The target is the large ribosomal subunit protein bL9 from a Thermoleophilaceae bacterium, or possibly one domain of it.

Target sequence: MAQAILLQSVEPLGERGDVVDVSDGYLRNFLVPRKLAQPATAASIAEAERRQEAAERAVVEQAQRTEETAALLRKTVLTISHQAGDDGRLFGSVTAQQIVDAVRQARGLKLDKRRIQLEEPIKATGTHMVTVEVADGVSAAVKTIVTAE

The starting design is a 76-residue minibinder: SETPEEREARARRLVLAMLRELAERGLSRRRALRALLRIIKRLSKTMPSEDAVAMLRMWWAVRTGEIEPDFEFPPD

Modelled complex:
């Protein structure tokens, strides 16, 4: 058996850049002549593995940071005071920017207001669940309590 | 302490988050799932076995279509 680096996708072996185990004959007589693979050295295999592991570690770390932020937001309760009438309607409204400011104050998280999914500004007192997009396809609902001042 | 349902939900979110990162880095669905399997194998050396099993179950669920990510993968 020999180890080789694929130069292009070879089913079912793998993709370009993959290190694969193949018979010496298969490598020498089929893969190399067709420029589908080349023999790998111990050094080049070790370097490829280190590079792949580092890239994969970065994926794990980024995914973990995203989920940690989402989890923190899901546990967060914001309290925002606003002028309101006796019927609970606000004089004005609570905007996405005010949500961003409240999150920053409560948790030290710096959010882009465009990531606050607020179809309409909040115009009433009470409890509102505000959806924040932490990353593409990752959302967290943040409990927001609007009180009359 | 964490319940089995909470562990599985956490595994699901992490698996989907990793697939999203792989997709953003340009990997097709097939390549992303293959890379994720390598990642889970590596992680299993340093995590509790029940966590590794949950992640593998979620990986398989995405592979078979039982779970569909809400993001798109690049073409092959």

The site lies mainly along a target helix, where the nonpolar Val59, Val60 and Ala63 sit between the acidic Glu56 and Glu67. Asp136, Gly137 and Val138 form a neighbouring patch. The binder meets this surface with its first two helices. All structures here are modelled, and the effects on binding are estimates that no experiment has tested.

## Mutant 1: Leu14Ile

Leu14, in the binder's first helix, rests against the target's Ala63 and Gln64. With Leu14Ile in place, the binder is predicted to bind worse than the starting design. Ile14 makes no lasting contact, and binder Arg20 loses its hydrogen bond to the backbone of target Asp136. Isoleucine branches closer to the backbone and probably cannot reach as leucine does.

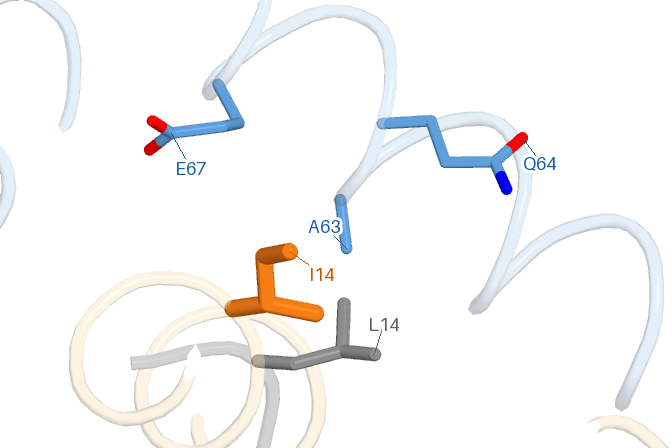
Leu14Ile near target Ala63, Gln64 and Glu67, with the old side chain gray, the new one orange and target residues blue. Throughout, dashed lines are the polar contacts of just the one model drawn; the text follows the consensus of the predictions, so the two can differ.

## Mutant 2: Met18Ile + Glu24Lys + Leu27Phe

In the binder's first helix, Met18 covers target Val59, Val60 and Ala63, and Glu24 lies near the like-charged target Asp136. Leu27, in a loop, has no regular contact. Carrying these substitutions, the binder is expected to attach more firmly, and this mutant becomes the current lead.

Ile18 and Lys24 only graze the same partners, and Phe27 stays off the target. Binder Arg20 gains contact with target Gly137, Arg38 with Gln52, and Ile39 with Val60. Relief of charge repulsion may help, though the substitutions are not separated here.

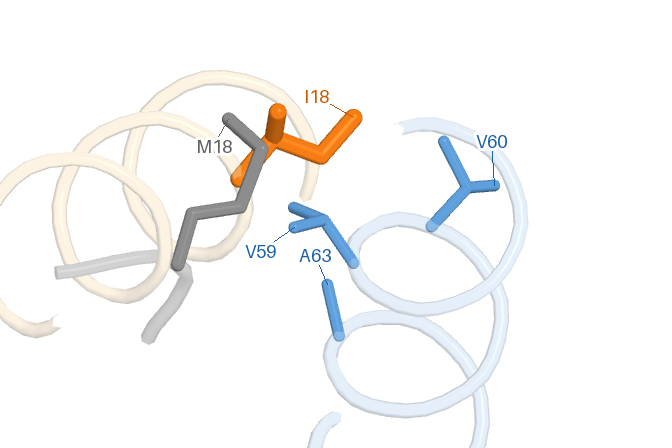
Met18Ile beside target Val59, Val60 and Ala63.

## Mutant 3: Leu14Asn + Ala35Arg + Arg42His

Binder Leu14 contacts target Ala63 and Gln64. In the second helix, Ala35 brushes target Glu56, while Arg42 lies against Glu53 and forms a salt bridge with Glu56. The combination is predicted to weaken binding greatly. No reliable pose emerges, so new contacts cannot be read. Losing nonpolar packing and a charge pair together is a possible cause.

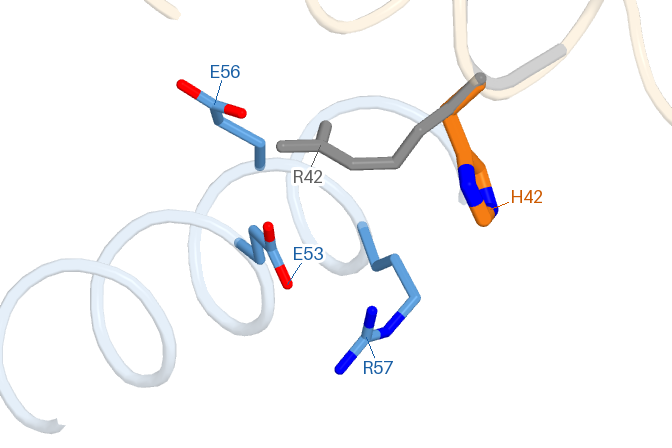
Arg42His laid onto the earlier design's pose, with target Glu53, Glu56 and Arg57.

## Mutant 4: Arg31His + Arg38Ala + Leu43Gln

All of these sit in the binder's second helix. Arg31 pairs with target Asp18, Arg38 pairs with Glu56 and hydrogen-bonds to Gln52, and Leu43 rests on Val60. With the substitutions in place, modelled binding is much worse. His31 lies against target Glu15, while Ala38 and Gln43 hardly reach Glu56 and Val60. The lost salt bridges and thinner nonpolar cover may both contribute.

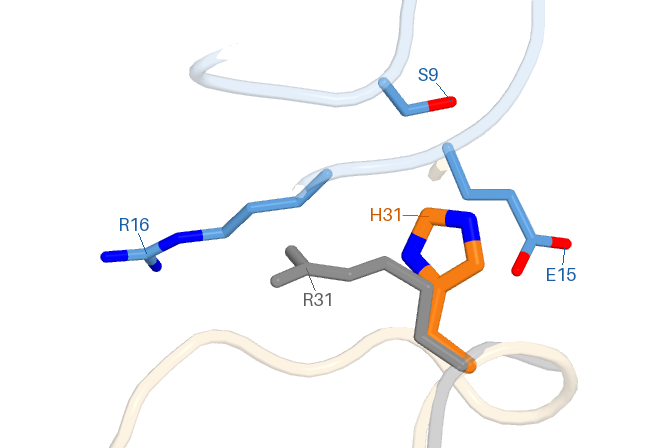
Arg31His near target Ser9, Glu15 and Arg16, with the old binder laid onto the new pose.

## Mutant 5: Lys24Glu

Binder Lys24 lightly touches target Asp136. Carrying Lys24Glu, which restores the starting residue, the binder is expected to attach less firmly. Glu24 has no stable contact and the pose shifts, costing binder Arg13 its salt bridge to target Glu67 and Leu14 its packing. Repulsion from Asp136 is a likely cause, which suggests that Lys24 contributed to the gain in mutant 2.

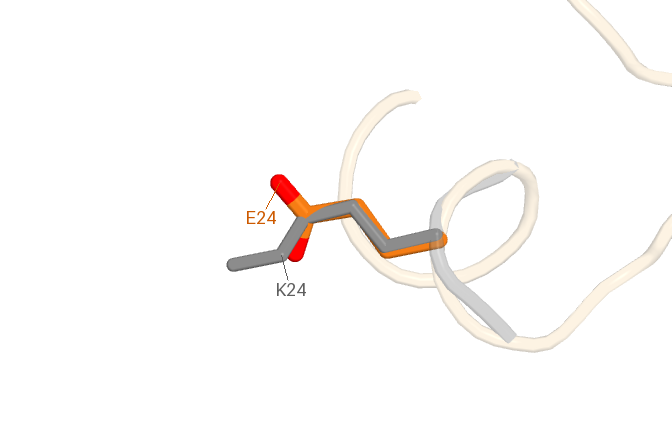
Lys24Glu with the old binder laid onto the new pose and no target residue close enough to draw.

## Mutant 6: Arg38Thr + Ile39His + Arg42Asn

Binder Arg38 and Arg42 both pair with target Glu56, and Ile39 lies between them against Glu56 and Val60. Together the substitutions are computed to weaken binding sharply. Thr38 and Asn42 lose touch with the target, His39 keeps only Val60, and several first-helix contacts disappear. Short neutral side chains presumably cannot replace the arginines around Glu56.

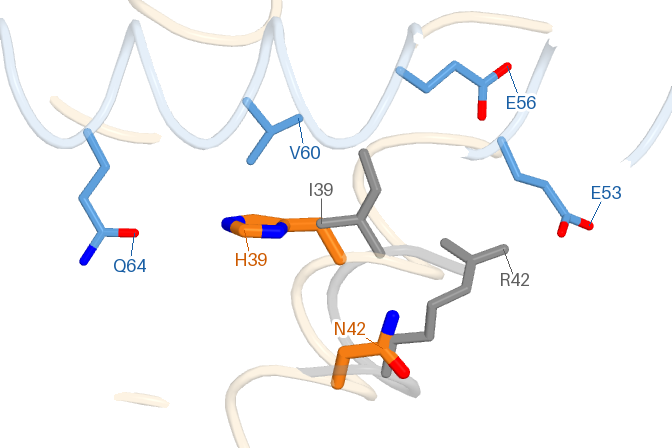
Ile39His and Arg42Asn with target Glu53, Glu56, Val60 and Gln64.

## Mutant 7: Arg13His + Arg38Tyr + Asp76Tyr

Binder Arg13 forms a salt bridge with target Glu67, and Arg38 with Glu56. The terminal Asp76 just reaches target Glu11. With these substitutions in place, predicted binding is far worse. The model gives no trustworthy pose. Removing charge pairs at both ends of the site could explain this, but no single substitution can be blamed.

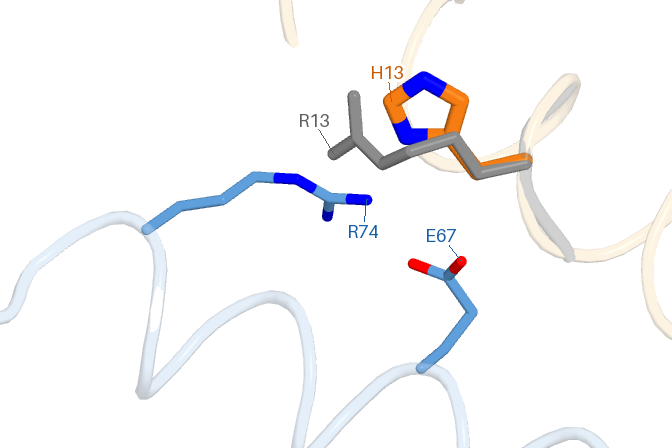
Arg13His laid onto the earlier design's pose, with target Glu67 and Arg74.

## Mutant 8: Arg38Gln

Binder Arg38 hydrogen-bonds to target Gln52 and pairs with Glu56. Carrying Arg38Gln, the binder is predicted to hold the target less firmly. Gln38 only skims Glu56, and binder Leu14 loses target Gln64. Glutamine can still donate hydrogen bonds, so arginine's charge and reach appear to be what matter.

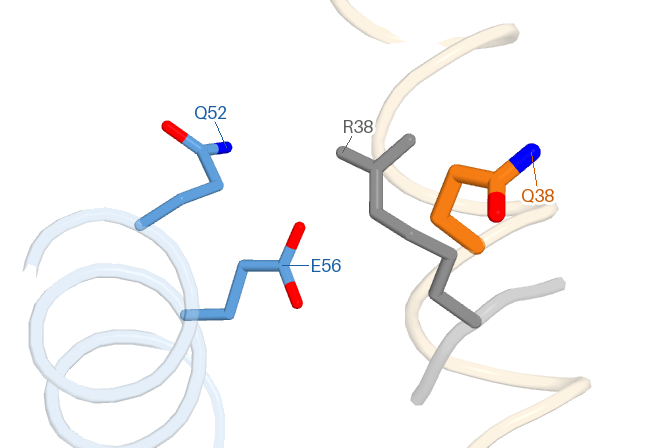
Arg38Gln beside target Gln52 and Glu56.

## Mutant 9: Arg13Lys

Binder Arg13 packs and pairs with target Glu67, close to the like-charged Arg74. Arg13Lys weakens binding in the prediction. Lys13 remains near Arg74 but no longer engages Glu67, and binder Leu14 comes away from target Ala63 and Gln64. Positive charge alone seems insufficient, and arginine's longer, broader tip may be needed.

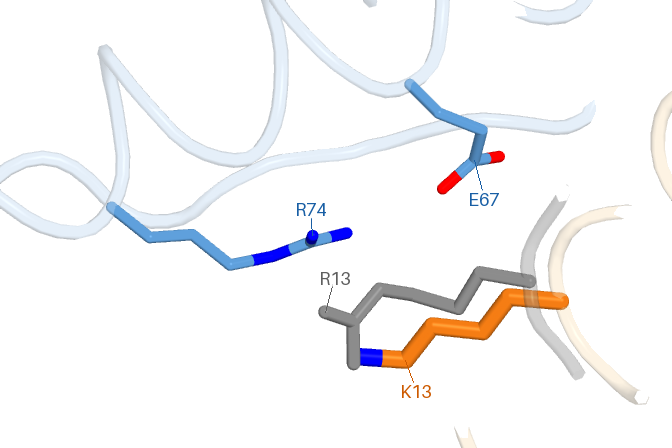
Arg13Lys with target Glu67 and Arg74.

## Mutant 10: Leu22Glu

Leu22, in the binder's first helix, sits on target Val59. With Leu22Glu in place, the binder is expected to bind much worse. Glu22 still touches Val59, while binder Leu14 loses its packing. The likely cost is a carboxylate pressed against nonpolar surface on an already acidic helix.

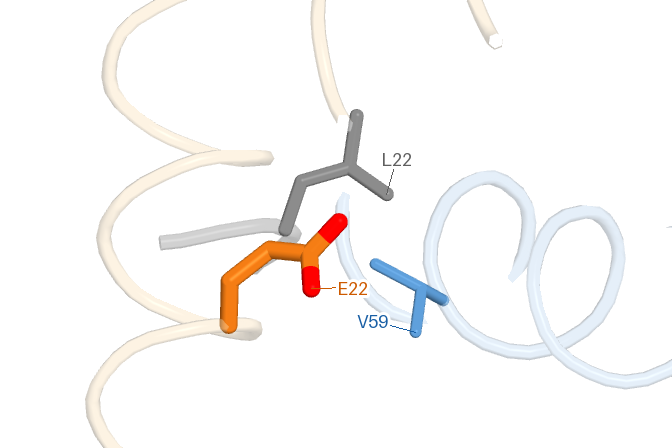
Leu22Glu against target Val59.

## Mutant 11: Arg20Leu + Leu22Tyr + Asp76Arg

Binder Arg20 lies along target Gly137 and Val138, hydrogen-bonding to the Gly137 backbone. Leu22 contacts target Val59, and Asp76 grazes Glu11. Carrying these substitutions, the binder is predicted to attach about as firmly, and the current lead stays. Leu20 rests on Asp136 and Gly137, Tyr22 keeps Val59, and Arg76 remains marginal. Unless opposing effects cancel, the hydrogen bond is dispensable and position 22 accepts an aromatic ring.

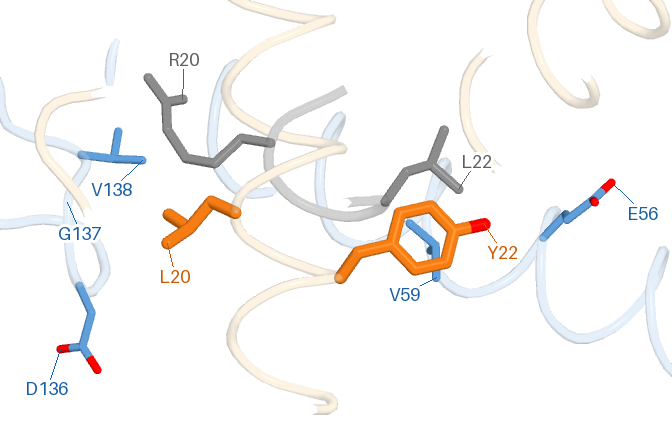
Arg20Leu and Leu22Tyr with target Glu56, Val59, Asp136, Gly137 and Val138.

## Mutant 12: Ala17Ile

Ala17, in the binder's first helix, contacts only target Ala63. Ala17Ile is predicted to improve binding, and this mutant becomes the current lead. Ile17 keeps Ala63 and also reaches Glu67 and Val138, although binder Glu21 loses target Gln62. The larger nonpolar side chain probably fills space between the target helix and the Val138 strand.

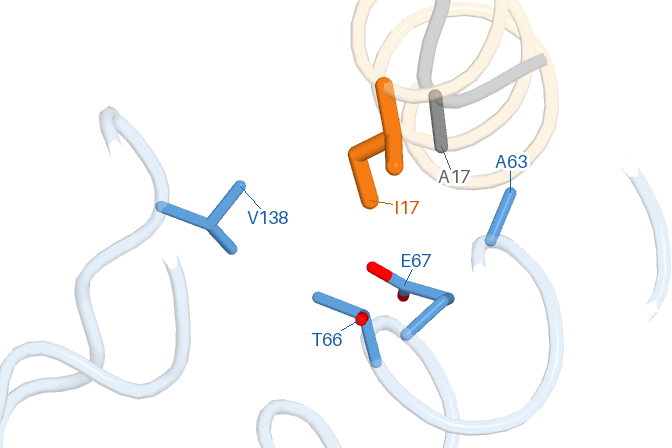
Ala17Ile among target Ala63, Thr66, Glu67 and Val138.

## Mutant 13: Ile18Val + Arg25Trp + Arg42Asn

Binder Ile18 now rests on target Ala63, Arg25 on Val59, and Arg42 pairs with Glu56. With the substitutions in place, computed binding is worse. Val18 and Trp25 both contact Val59, but Asn42 has no steady partner. The missing salt bridge is a plausible cause, although it is not tested alone.

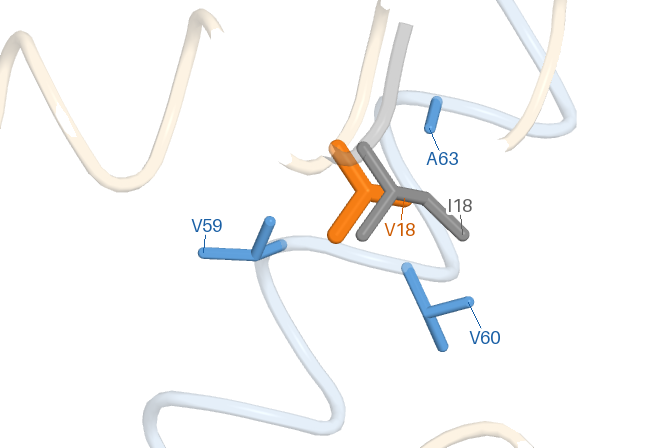
Ile18Val beside target Val59, Val60 and Ala63.

## Mutant 14: Arg13Gln

Binder Arg13 lies against target Glu67 and Arg74, forming a salt bridge with the former. Carrying Arg13Gln, the binder is expected to attach less firmly. Gln13 only brushes target Arg74 and Val138. As with lysine, the Glu67 pairing disappears, and its value apparently outweighs any repulsion from Arg74.

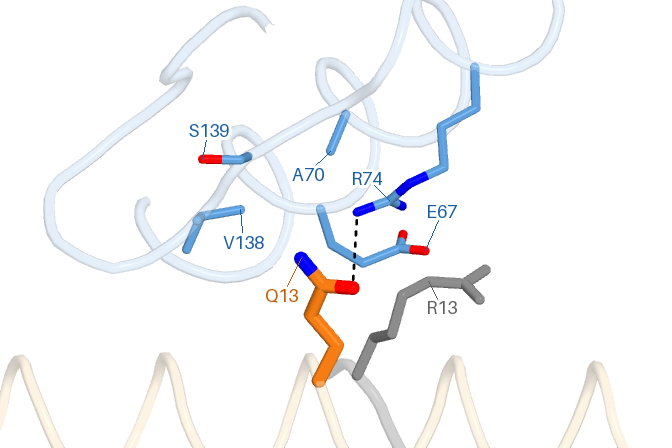
Arg13Gln with target Glu67, Ala70, Arg74, Val138 and Ser139.

## Mutant 15: Arg10Ser + Arg20Tyr + Lys24Arg

In the binder's first helix, Arg10 grazes target Glu67, Arg20 contacts Gly137, and Lys24 now forms a salt bridge with Asp136. The combination weakens modelled binding. Tyr20 lies against Asp136, while Ser10 and Arg24 make no lasting contact. Losing the Asp136 pairing may matter, but the effect cannot be assigned to Lys24Arg alone.

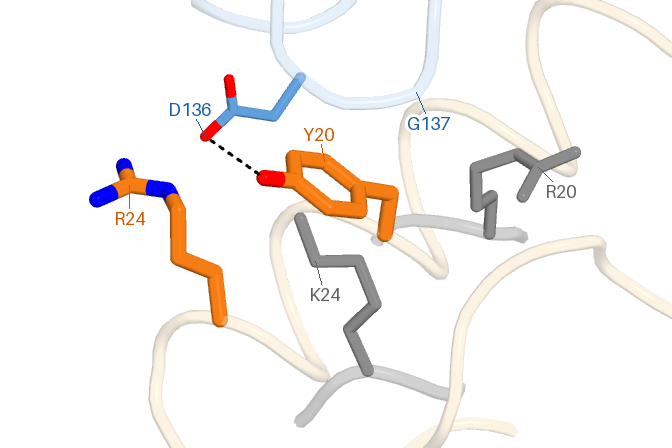
Arg20Tyr and Lys24Arg near target Asp136 and Gly137.

## Mutant 16: Ile18Met

Binder Ile18 contacts target Ala63. With Ile18Met restoring the starting residue, the binder is predicted to bind about the same, and the current lead is kept. Met18 spreads over target Val59, Val60 and Ala63, but binder Arg13 and Ile17 lose packing on Glu67, and Leu14 trades Gln64 for Glu67. Gains and losses seem to balance, so either residue suits position 18.

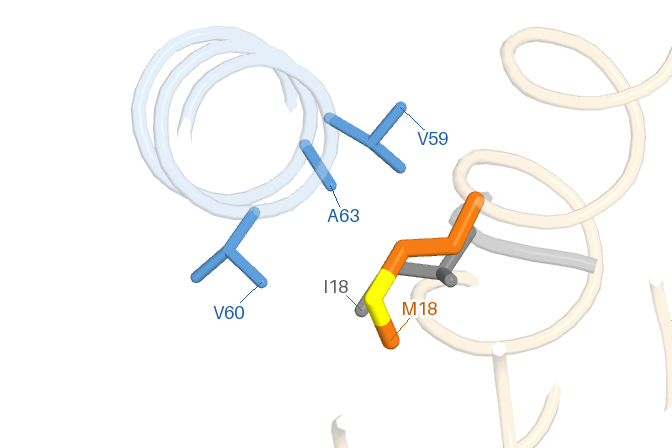
Ile18Met beside target Val59, Val60 and Ala63.

## Mutant 17: Leu14Ala

Binder Leu14 sits against target Ala63 and Gln64. Carrying Leu14Ala, the binder is expected to hold on less firmly. Ala14 falls short of the target, and binder Arg13, Ile17 and Leu43 also lose some packing. Together with the isoleucine result, this suggests that the position needs leucine's reach and shape.

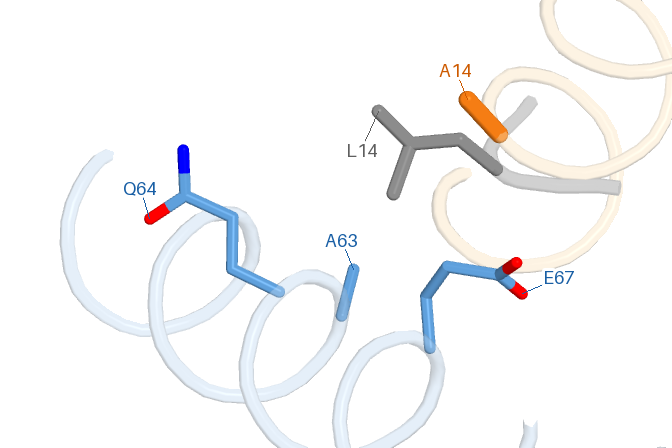
Leu14Ala near target Ala63, Gln64 and Glu67.

## Mutant 18: Arg13Met + Ile18Ala + Glu21Tyr

Binder Arg13 pairs with target Glu67, Ile18 contacts Ala63, and Glu21 lies on Val59. These substitutions are predicted to weaken binding greatly. Met13 and Ala18 keep only faint contacts, while Tyr21 meets target Gln62 and Ala63 and hydrogen-bonds to Thr66. Whatever the tyrosine adds, it probably cannot offset the lost salt bridge and nonpolar bulk.

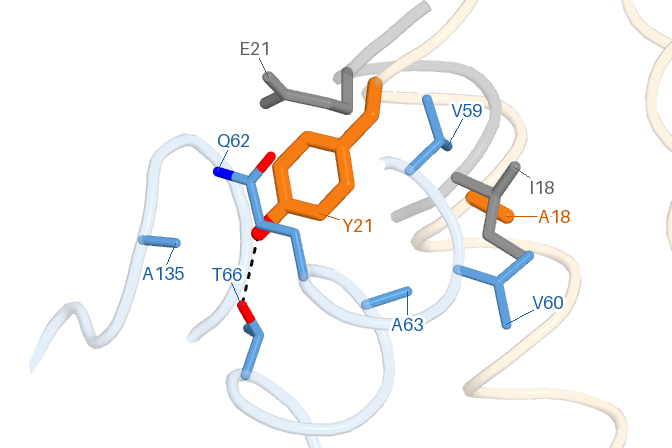
Glu21Tyr and Ile18Ala with target Val59, Val60, Gln62, Ala63, Thr66 and Ala135.

## Mutant 19: Ile39Tyr

Ile39, in the binder's second helix, rests on target Glu56 and Val60. With Ile39Tyr in place, predicted binding is far worse. Tyr39 keeps Val60 and hydrogen-bonds to Gln64, but it leaves Glu56, and binder Leu43 loses Val60. The ring may crowd this spot, though the contacts do not fully explain so large a drop.

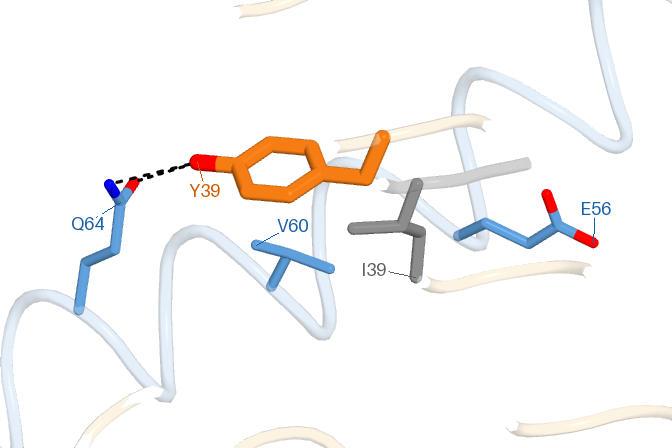
Ile39Tyr with target Glu56, Val60 and Gln64.

## The final design

The best design overall is mutant 12, which carries Ala17Ile + Met18Ile + Glu24Lys + Leu27Phe. It is predicted to bind far better than the starting design, and its interface is modelled with confidence.

Final sequence: SETPEEREARARRLVLIILRELAKRGFSRRRALRALLRIIKRLSKTMPSEDAVAMLRMWWAVRTGEIEPDFEFPPD

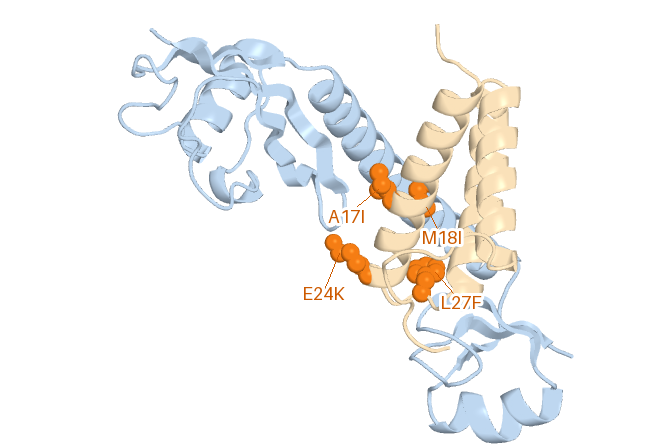
The whole final complex, with the target pale blue, the binder pale orange and side chains that differ from the start as orange spheres.

## What this target wants

The predictions favor a nonpolar centre over the target's Val59, Val60 and Ala63. On the binder, that means leucine at 14, isoleucine at 17 reaching toward target Val138, isoleucine or methionine at 18, and a largely nonpolar side chain at 22. Ile39 and Leu43 cover Val60 from the second helix, although Leu43 is only changed in combination.

Around that centre, they favor positive side chains facing the target's acids: Arg13 for Glu67, Lys24 for Asp136, and Arg38 and Arg42 for Glu56. Single substitutions support positions 13, 24 and 38, while the case for Arg42 rests on combined ones. Positions 20 and 76 look more tolerant, and Phe27 has no demonstrated role.

The models argue against glutamate at 22 or 24, alanine or isoleucine at 14, tyrosine at 39, and replacing the salt-bridging arginines, even with lysine at 13. The mutants in which tyrosine gains a hydrogen bond both fare much worse in prediction, so preserving the existing packing and charge pairs appears to matter more.